# Reading a Binder Interface on the Protein Component of Ribonuclease P

The target is the protein component of bacterial ribonuclease P, the enzyme that trims the leading end of precursor tRNAs. The binder is a 72-residue helical minibinder. The site poses a mixed chemical problem: a nonpolar patch lies among many lysines, so a binder must bury greasy side chains in one place and answer positive charge in another. Nothing here has been measured in a binding experiment; structures and effects alike are computed predictions.

Target sequence: MLPFKNRLTRKKDHEQVQKLGNFVSLDNIAIKFMPNDLRDVRVGIVVGLKYSKKAVERNLVKRMIREIVQAELKNMEKGVDIVIMARKREEEKTRNINFKKNIQEALTRGQLLIKTKEKI

Starting binder sequence: QDELDESSPDFKEFRNYLYNYLVANGKEKYFEAILKSDLFYEAYLEYLMEKEEMSEEDIIDLIEILVEFFLQ

On the target, Phe23, Ala30, Ile31, Val83 and Met85 supply much of the nonpolar surface, while Lys11, Lys19, Lys50 and Lys53 supply positive charge. The binder reaches them with its N-terminal loop, helix 3 and helix 4. Each variant below is compared with the parent sequence, meaning the best design so far.

## The core of helix 3

Q: Binder Leu45 sits in helix 3 and packs against target His14, Gln18 and Val46. Should L45R be considered a gain-of-binding variant?

A: No, binding is predicted to be neutral, and the parent sequence stays as it was. Arg45 keeps Gln18 and Val46, loses His14, and hydrogen-bonds to the backbone of target Ile45. Its own backbone also bonds to Gln18. The new polar contacts probably offset the lost nonpolar one.

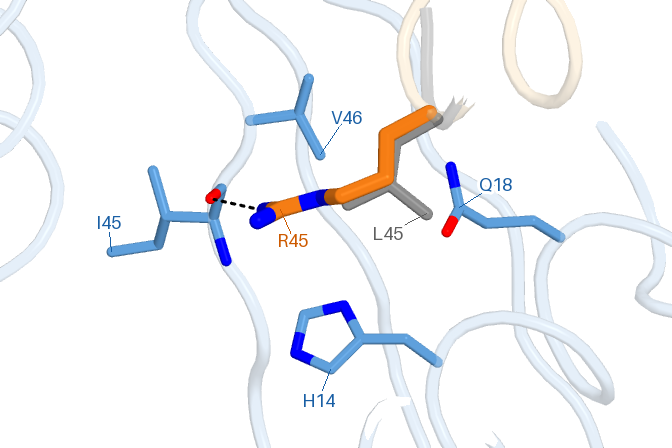
Close-up of L45R with target His14, Gln18, Ile45 and Val46; the old side chain is gray, the new one orange and the target's residues blue. Each close-up shows one of several predicted models, with close polar atoms joined by dashes; the text goes by what most predictions agree on, which may be fewer bonds.

Q: The next variant pairs L45T with L48Y. Binder Leu48 packs on target Glu15, Gln18 and Lys19, and its backbone hydrogen-bonds to Lys32. My colleague thinks this pair binds the target more poorly than the parent sequence. Is that true?

A: Yes, your colleague is right as far as the prediction goes: binding is much weaker, and neither substitution is kept. The modelled placement is too uncertain to read new contacts from. Both substitutions replace a nonpolar leucine with a side chain carrying a hydroxyl, which may suit this packed surface poorly, but the pair cannot be split.

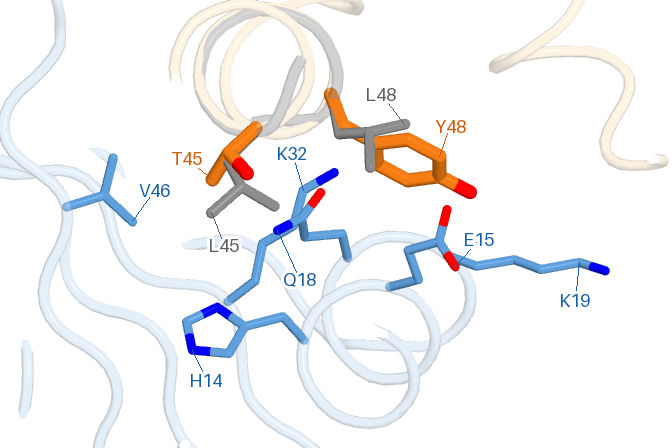
Close-up of L45T and L48Y, with target His14, Glu15, Gln18, Lys19, Lys32 and Val46.

Q: Binder Glu50, also in helix 3, forms a salt bridge with target Lys50 and packs on Met85. Good or bad for binding: E50F?

A: Good, by prediction, and E50F joins the parent sequence. Phe50 gives up the salt bridge but packs on target Phe23, Ala30, Met85 and Arg87. Nearby, binder Met49 now reaches Phe23, Glu46 reaches Met85, and the backbone of Leu45 bonds to Gln18. A large aromatic side chain likely suits this mostly nonpolar patch better than a charged one.

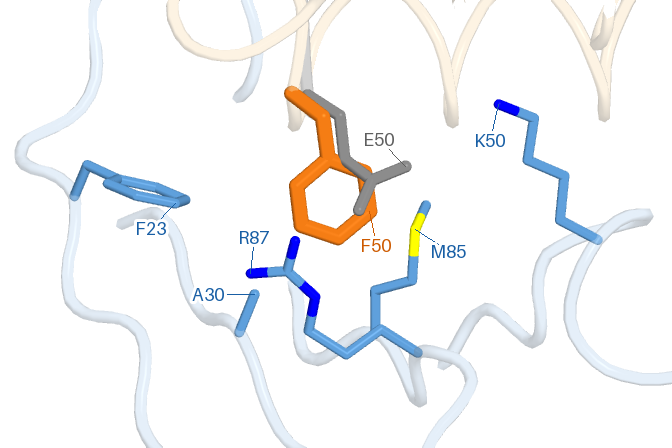
Close-up of E50F with target Phe23, Ala30, Lys50, Met85 and Arg87.

Q: L45R returns in the new parent sequence, now with E68V. Leu45 packs on target His14 and its backbone bonds to Gln18; Glu68, in helix 4, only grazes Lys53. What's the verdict on L45R with E68V?

A: Unfavourable, with weaker predicted binding; the parent sequence is unchanged. Arg45 touches His14, Gln18 and Val46 and keeps the backbone bond, but Val68 has no lasting contact with the target, and binder Met49 loses Gln18 and Phe23. Removing a negative charge near Lys53 may contribute, though the variant does not separate the two substitutions.

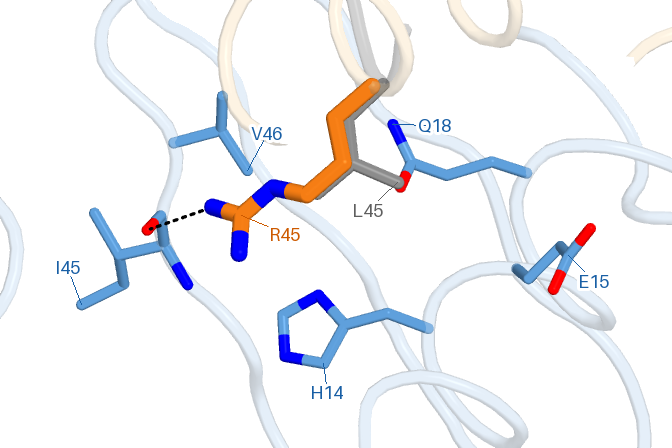
Close-up of L45R with target His14, Glu15, Gln18, Ile45 and Val46.

Q: Binder Met49 packs on target Gln18, Phe23, Ala30, Ile31, Lys32 and Met85. I'm worried M49K might wreck binding. Should I be?

A: Yes, binding is predicted to worsen greatly, so Met49 stays. The model gives no reliable placement, hence no new contacts to describe. A positive charge is probably costly among so many nonpolar neighbours.

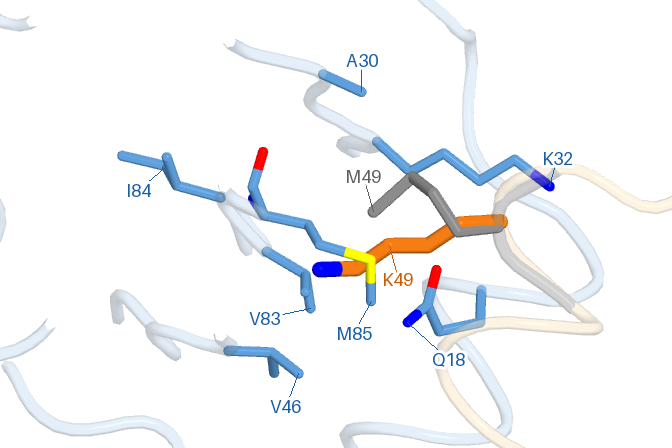
Close-up of M49K, laid onto the earlier design's pose, with target Gln18, Ala30, Lys32, Val46, Val83, Ile84 and Met85.

## The N-terminal loop and the face of helix 4

Q: Binder Asp5 lies in the N-terminal loop, where its backbone hydrogen-bonds to target Glu15. Should D5E be considered a gain-of-binding variant?

A: No, it is predicted to lose binding, and Asp5 is retained. Glu5 keeps the same backbone bond and the same charge, so the listed contacts do not explain the drop. The added side-chain length is the only obvious difference.

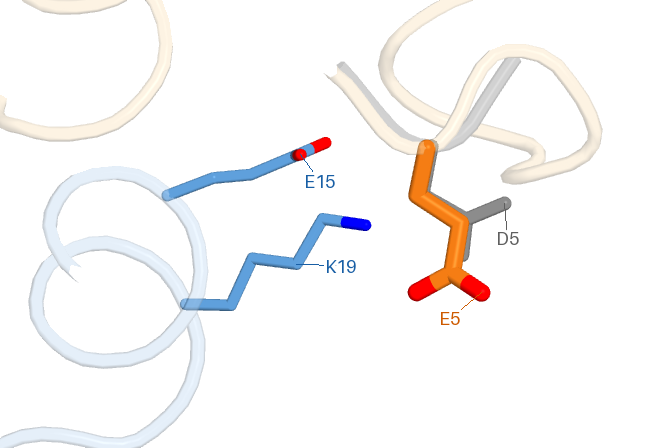
Close-up of D5E with target Glu15 and Lys19.

Q: Two helix 4 substitutions come together, D58Y and L62R. The backbone of binder Asp58 bonds to target Lys50, and Leu62 packs on the same lysine. Is it true, as my colleague thinks, that this variant binds more poorly than the parent sequence?

A: Yes, the prediction agrees, and the loss is large; neither substitution is carried forward. Tyr58 has no lasting target contact. Arg62 still packs on Lys50, but places like charges close together, a likely penalty. Binder Glu42 gains a salt bridge with target Lys62, while Glu46 loses Gly48 and its bond to the backbone of Leu49. The shares of the two substitutions remain unknown.

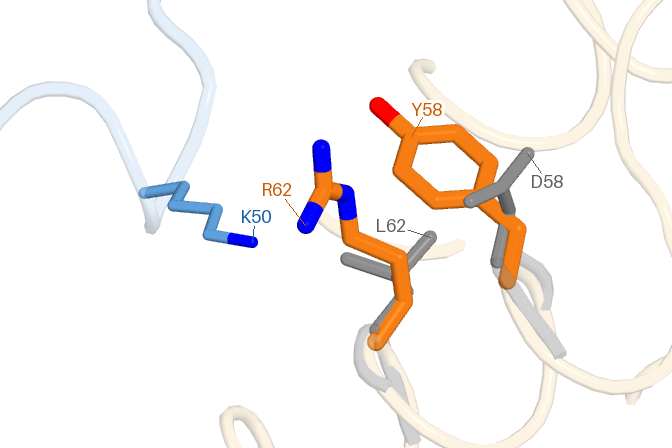
Close-up of D58Y and L62R with target Lys50.

Q: Binder Phe69, near the end of helix 4, packs on target Leu49 and Lys53. Good or bad for binding: F69I?

A: Good: binding is predicted to improve, and F69I joins the parent sequence. Ile69 touches the same two residues, and binder Ile65 now also reaches Lys53. The smaller side chain may simply fit better here.

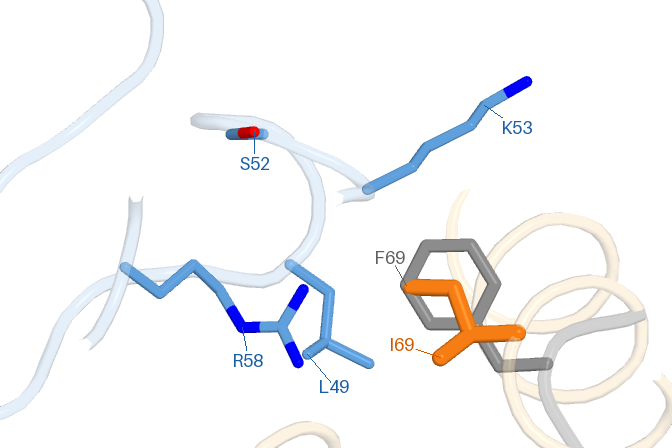
Close-up of F69I with target Leu49, Ser52, Lys53 and Arg58.

## Where helices 3 and 4 meet the target's Leu49 and Lys50

Q: Binder Glu46, in helix 3, packs on target Gly48, Lys50 and Met85, and its side chain hydrogen-bonds to the backbone of Leu49 and Lys50. What's the verdict on E46D?

A: Unfavourable, with much weaker predicted binding, so Glu46 stays. Asp46 keeps only Met85. The charge is the same but the side chain is shorter, which suggests that reach matters at this position.

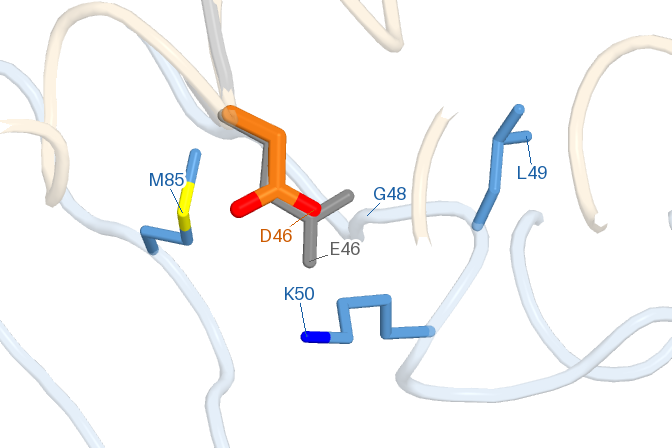
Close-up of E46D with target Gly48, Leu49, Lys50 and Met85.

Q: Binder Ala43, in helix 3, makes only slight contact with target Leu49. I'm worried A43G might wreck binding. Should I be?

A: No, it seems to leave predicted binding alone, and the parent sequence keeps Ala43. Gly43 makes the same slight contact. With so little side chain involved on either side of the change, a small effect is unsurprising.

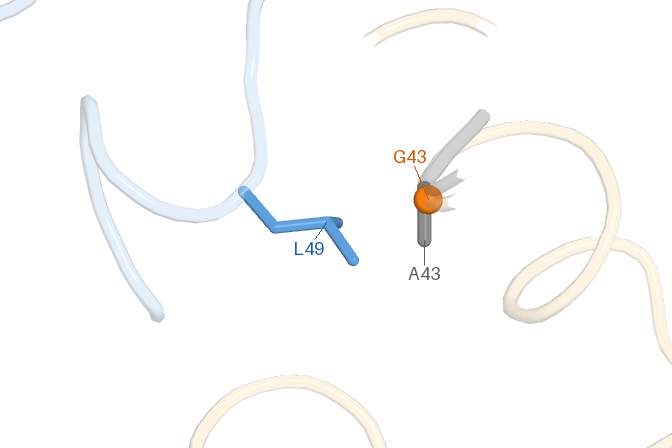
Close-up of A43G with target Leu49.

Q: Binder Leu66, in helix 4, packs on target Leu49. Should L66W be considered a gain-of-binding variant?

A: No, it is predicted to lose binding heavily, and Leu66 remains. Trp66 still packs on Leu49, and binder Leu45 and Met49 even gain contact with Gln18 and Val83. The contacts therefore do not account for the loss; the bulk of tryptophan is a possible cause.

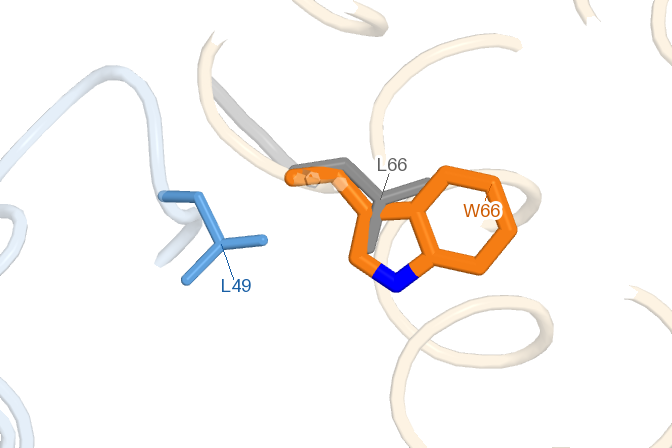
Close-up of L66W with target Leu49.

Q: Y41F comes with D61E. Binder Tyr41, in helix 3, packs on target Lys11; Asp61, in helix 4, hardly meets Lys50. My colleague thinks this variant binds more poorly than the parent sequence. What is your opinion?

A: I disagree: it is predicted to bind more strongly, and both substitutions join the parent sequence. Phe41 packs on Lys11 and His14. Glu61 packs on Lys50 and forms a salt bridge with it, so the longer acid probably answers that positive charge better. How much each substitution contributes is not resolved.

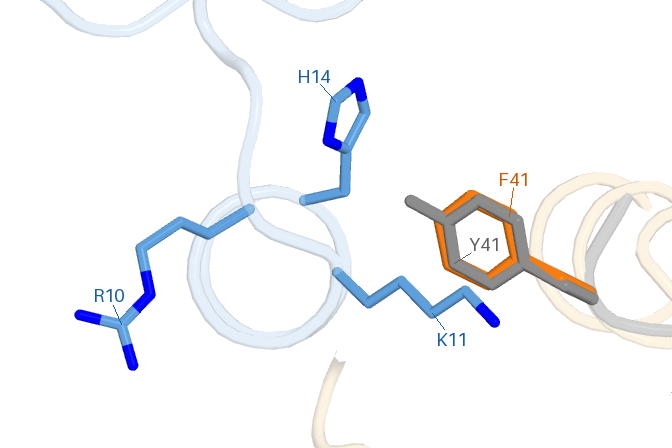
Close-up of Y41F with target Arg10, Lys11 and His14.

Q: L45H is joined by L62W. Binder Leu45 packs on target His14 with a backbone bond to Gln18, and Leu62 packs on Lys50. Good or bad for binding?

A: Bad, with a large predicted loss; both leucines stay. No trustworthy placement emerges for either new side chain, so the contacts cannot explain the result or divide the blame. Both substitutions do give up a compact nonpolar side chain.

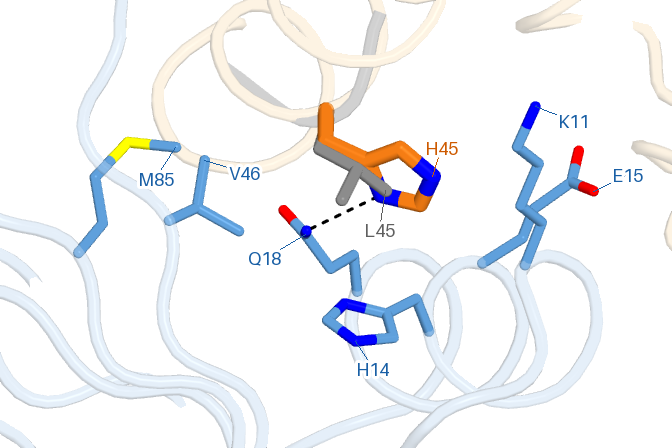
Close-up of L45H with target Lys11, His14, Glu15, Gln18, Val46 and Met85.

## Both ends of the chain, and the helices revisited

Q: Binder Leu4, in the N-terminal loop, packs on target Lys11 and Glu15, while Phe11, in helix 1, has no lasting target contact. What's the verdict on L4F with F11Y?

A: Neutral: predicted binding is about unchanged, and neither substitution is carried forward. Phe4 touches the same two residues, and Tyr11 still touches none. Binder Met49 gains a backbone bond to Gln18, while Tyr44 no longer packs on Glu15. Keeping a nonpolar side chain at position 4 likely preserves its role.

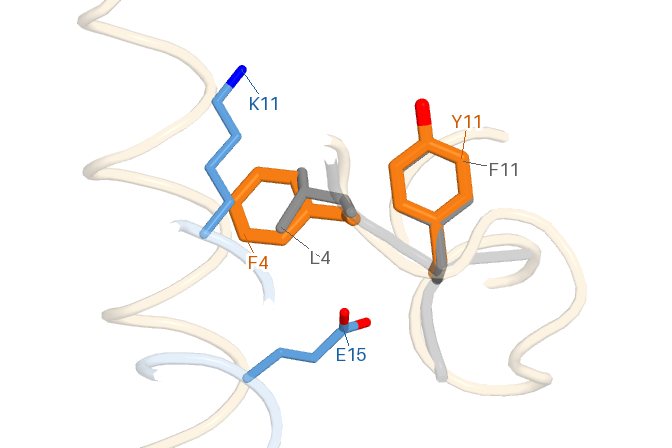
Close-up of L4F and F11Y with target Lys11 and Glu15.

Q: L45F is paired with E61L. Binder Leu45 packs on target His14 and its backbone bonds to Gln18; Glu61 packs on Lys50 and forms a salt bridge with it. I'm worried this might wreck binding. Should I be?

A: Yes, binding is predicted to worsen, so the parent sequence stands. Phe45 touches more, namely Lys11, His14, Glu15 and Gln18, and keeps the backbone bond. Leu61 still packs on Lys50 but cannot form the salt bridge, and binder Phe41 loses His14. The lost charge pairing is a plausible cause, though the substitutions are not separated.

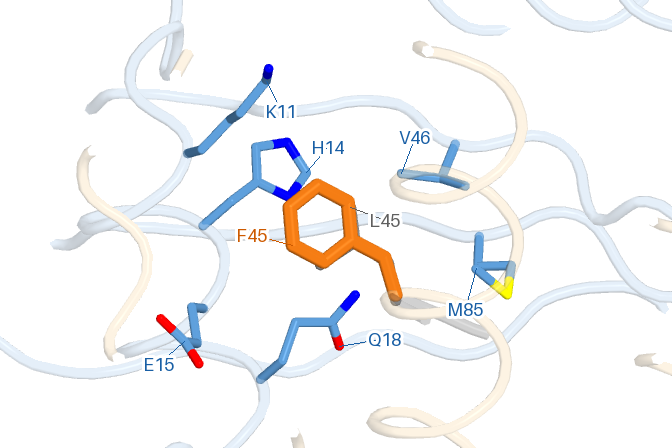
Close-up of L45F with target Lys11, His14, Glu15, Gln18, Val46 and Met85.

Q: E3H comes with I69L. Binder Glu3, in the N-terminal loop, lightly touches target Lys11, Lys12 and Glu15; Ile69 packs on Leu49 and Lys53. Should this be considered a gain-of-binding variant?

A: No, predicted binding is neutral, and neither substitution is kept. His3 retains only a light touch on Lys12, and Leu69 packs on the same two residues as before. Leucine and isoleucine are similar in size and polarity, which fits the small effect.

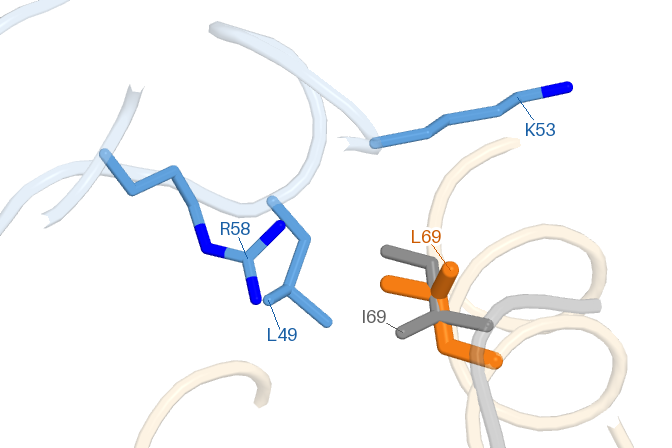
Close-up of I69L with target Leu49, Lys53 and Arg58.

Q: E61Q is combined with L62W. Binder Glu61 packs on and salt-bridges target Lys50, and Leu62 packs on the same residue. Does this variant bind more poorly than the parent sequence, as my colleague thinks?

A: Yes, your colleague's view matches the prediction, and the loss is large; both substitutions are dropped. Gln61 has no lasting target contact, and Trp62 only skims Leu49 and Lys50. Binder Leu48 and Asp58 lose their backbone bonds to Lys32 and Lys50, and Phe50 loses Phe23. Losing the negative charge beside Lys50 probably hurts, but the share due to Trp62 is unknown.

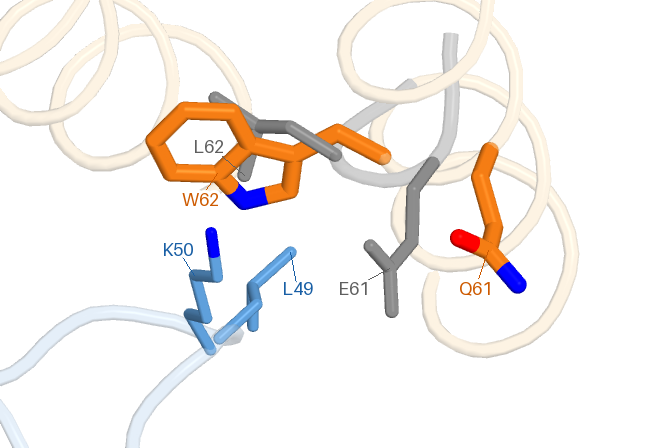
Close-up of E61Q and L62W with target Leu49 and Lys50.

## The assembled interface

The best design carries E50F, F69I, Y41F and D61E, and is predicted to bind far more strongly than the starting sequence.

Final binder sequence: QDELDESSPDFKEFRNYLYNYLVANGKEKYFEAILKSDLFFEAYLEYLMFKEEMSEEDIIELIEILVEIFLQ

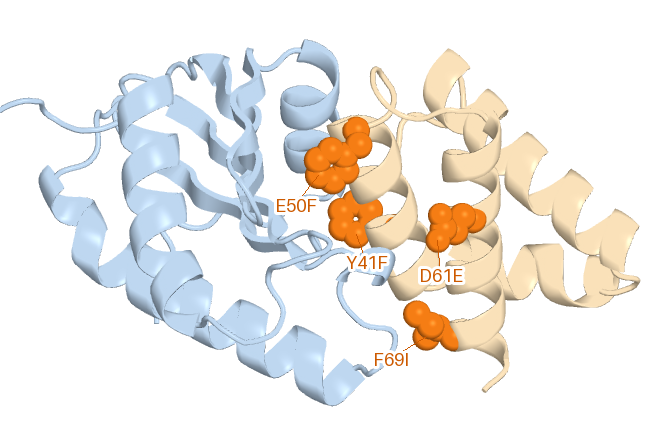
The whole final complex, with the target pale blue, the binder pale orange, and the side chains that differ from the start shown as orange spheres.

## What this target wants from a binder

The predictions favor a nonpolar centre on helix 3. Position 49 wants methionine rather than lysine, and position 50 wants phenylalanine rather than glutamate, to cover the patch around target Phe23, Ala30 and Met85. Beside it, position 46 needs an acid with glutamate's reach; aspartate is too short.

Around target Leu49 and Lys50, helix 4 does best with modest nonpolar side chains. Leucine is favored over tryptophan at 66, and isoleucine over phenylalanine at 69, where leucine also seems acceptable. Leucine at 62 looks worth keeping, since arginine and tryptophan appear only in losing pairs. Glutamate at 61 suits Lys50, though its benefit, like that of phenylalanine at 41, is never isolated.

Leucine at 45 is a cautious choice: arginine alone is neutral in the starting design, and the other replacements are tested only in losing pairs. In the loop, position 5 favors aspartate over glutamate for reasons the contacts do not show, while positions 3, 4, 11 and 43 appear tolerant of the changes tried. Above all, avoid placing charge in the nonpolar patch, shortening the acid at 46, or forcing bulk in at 66.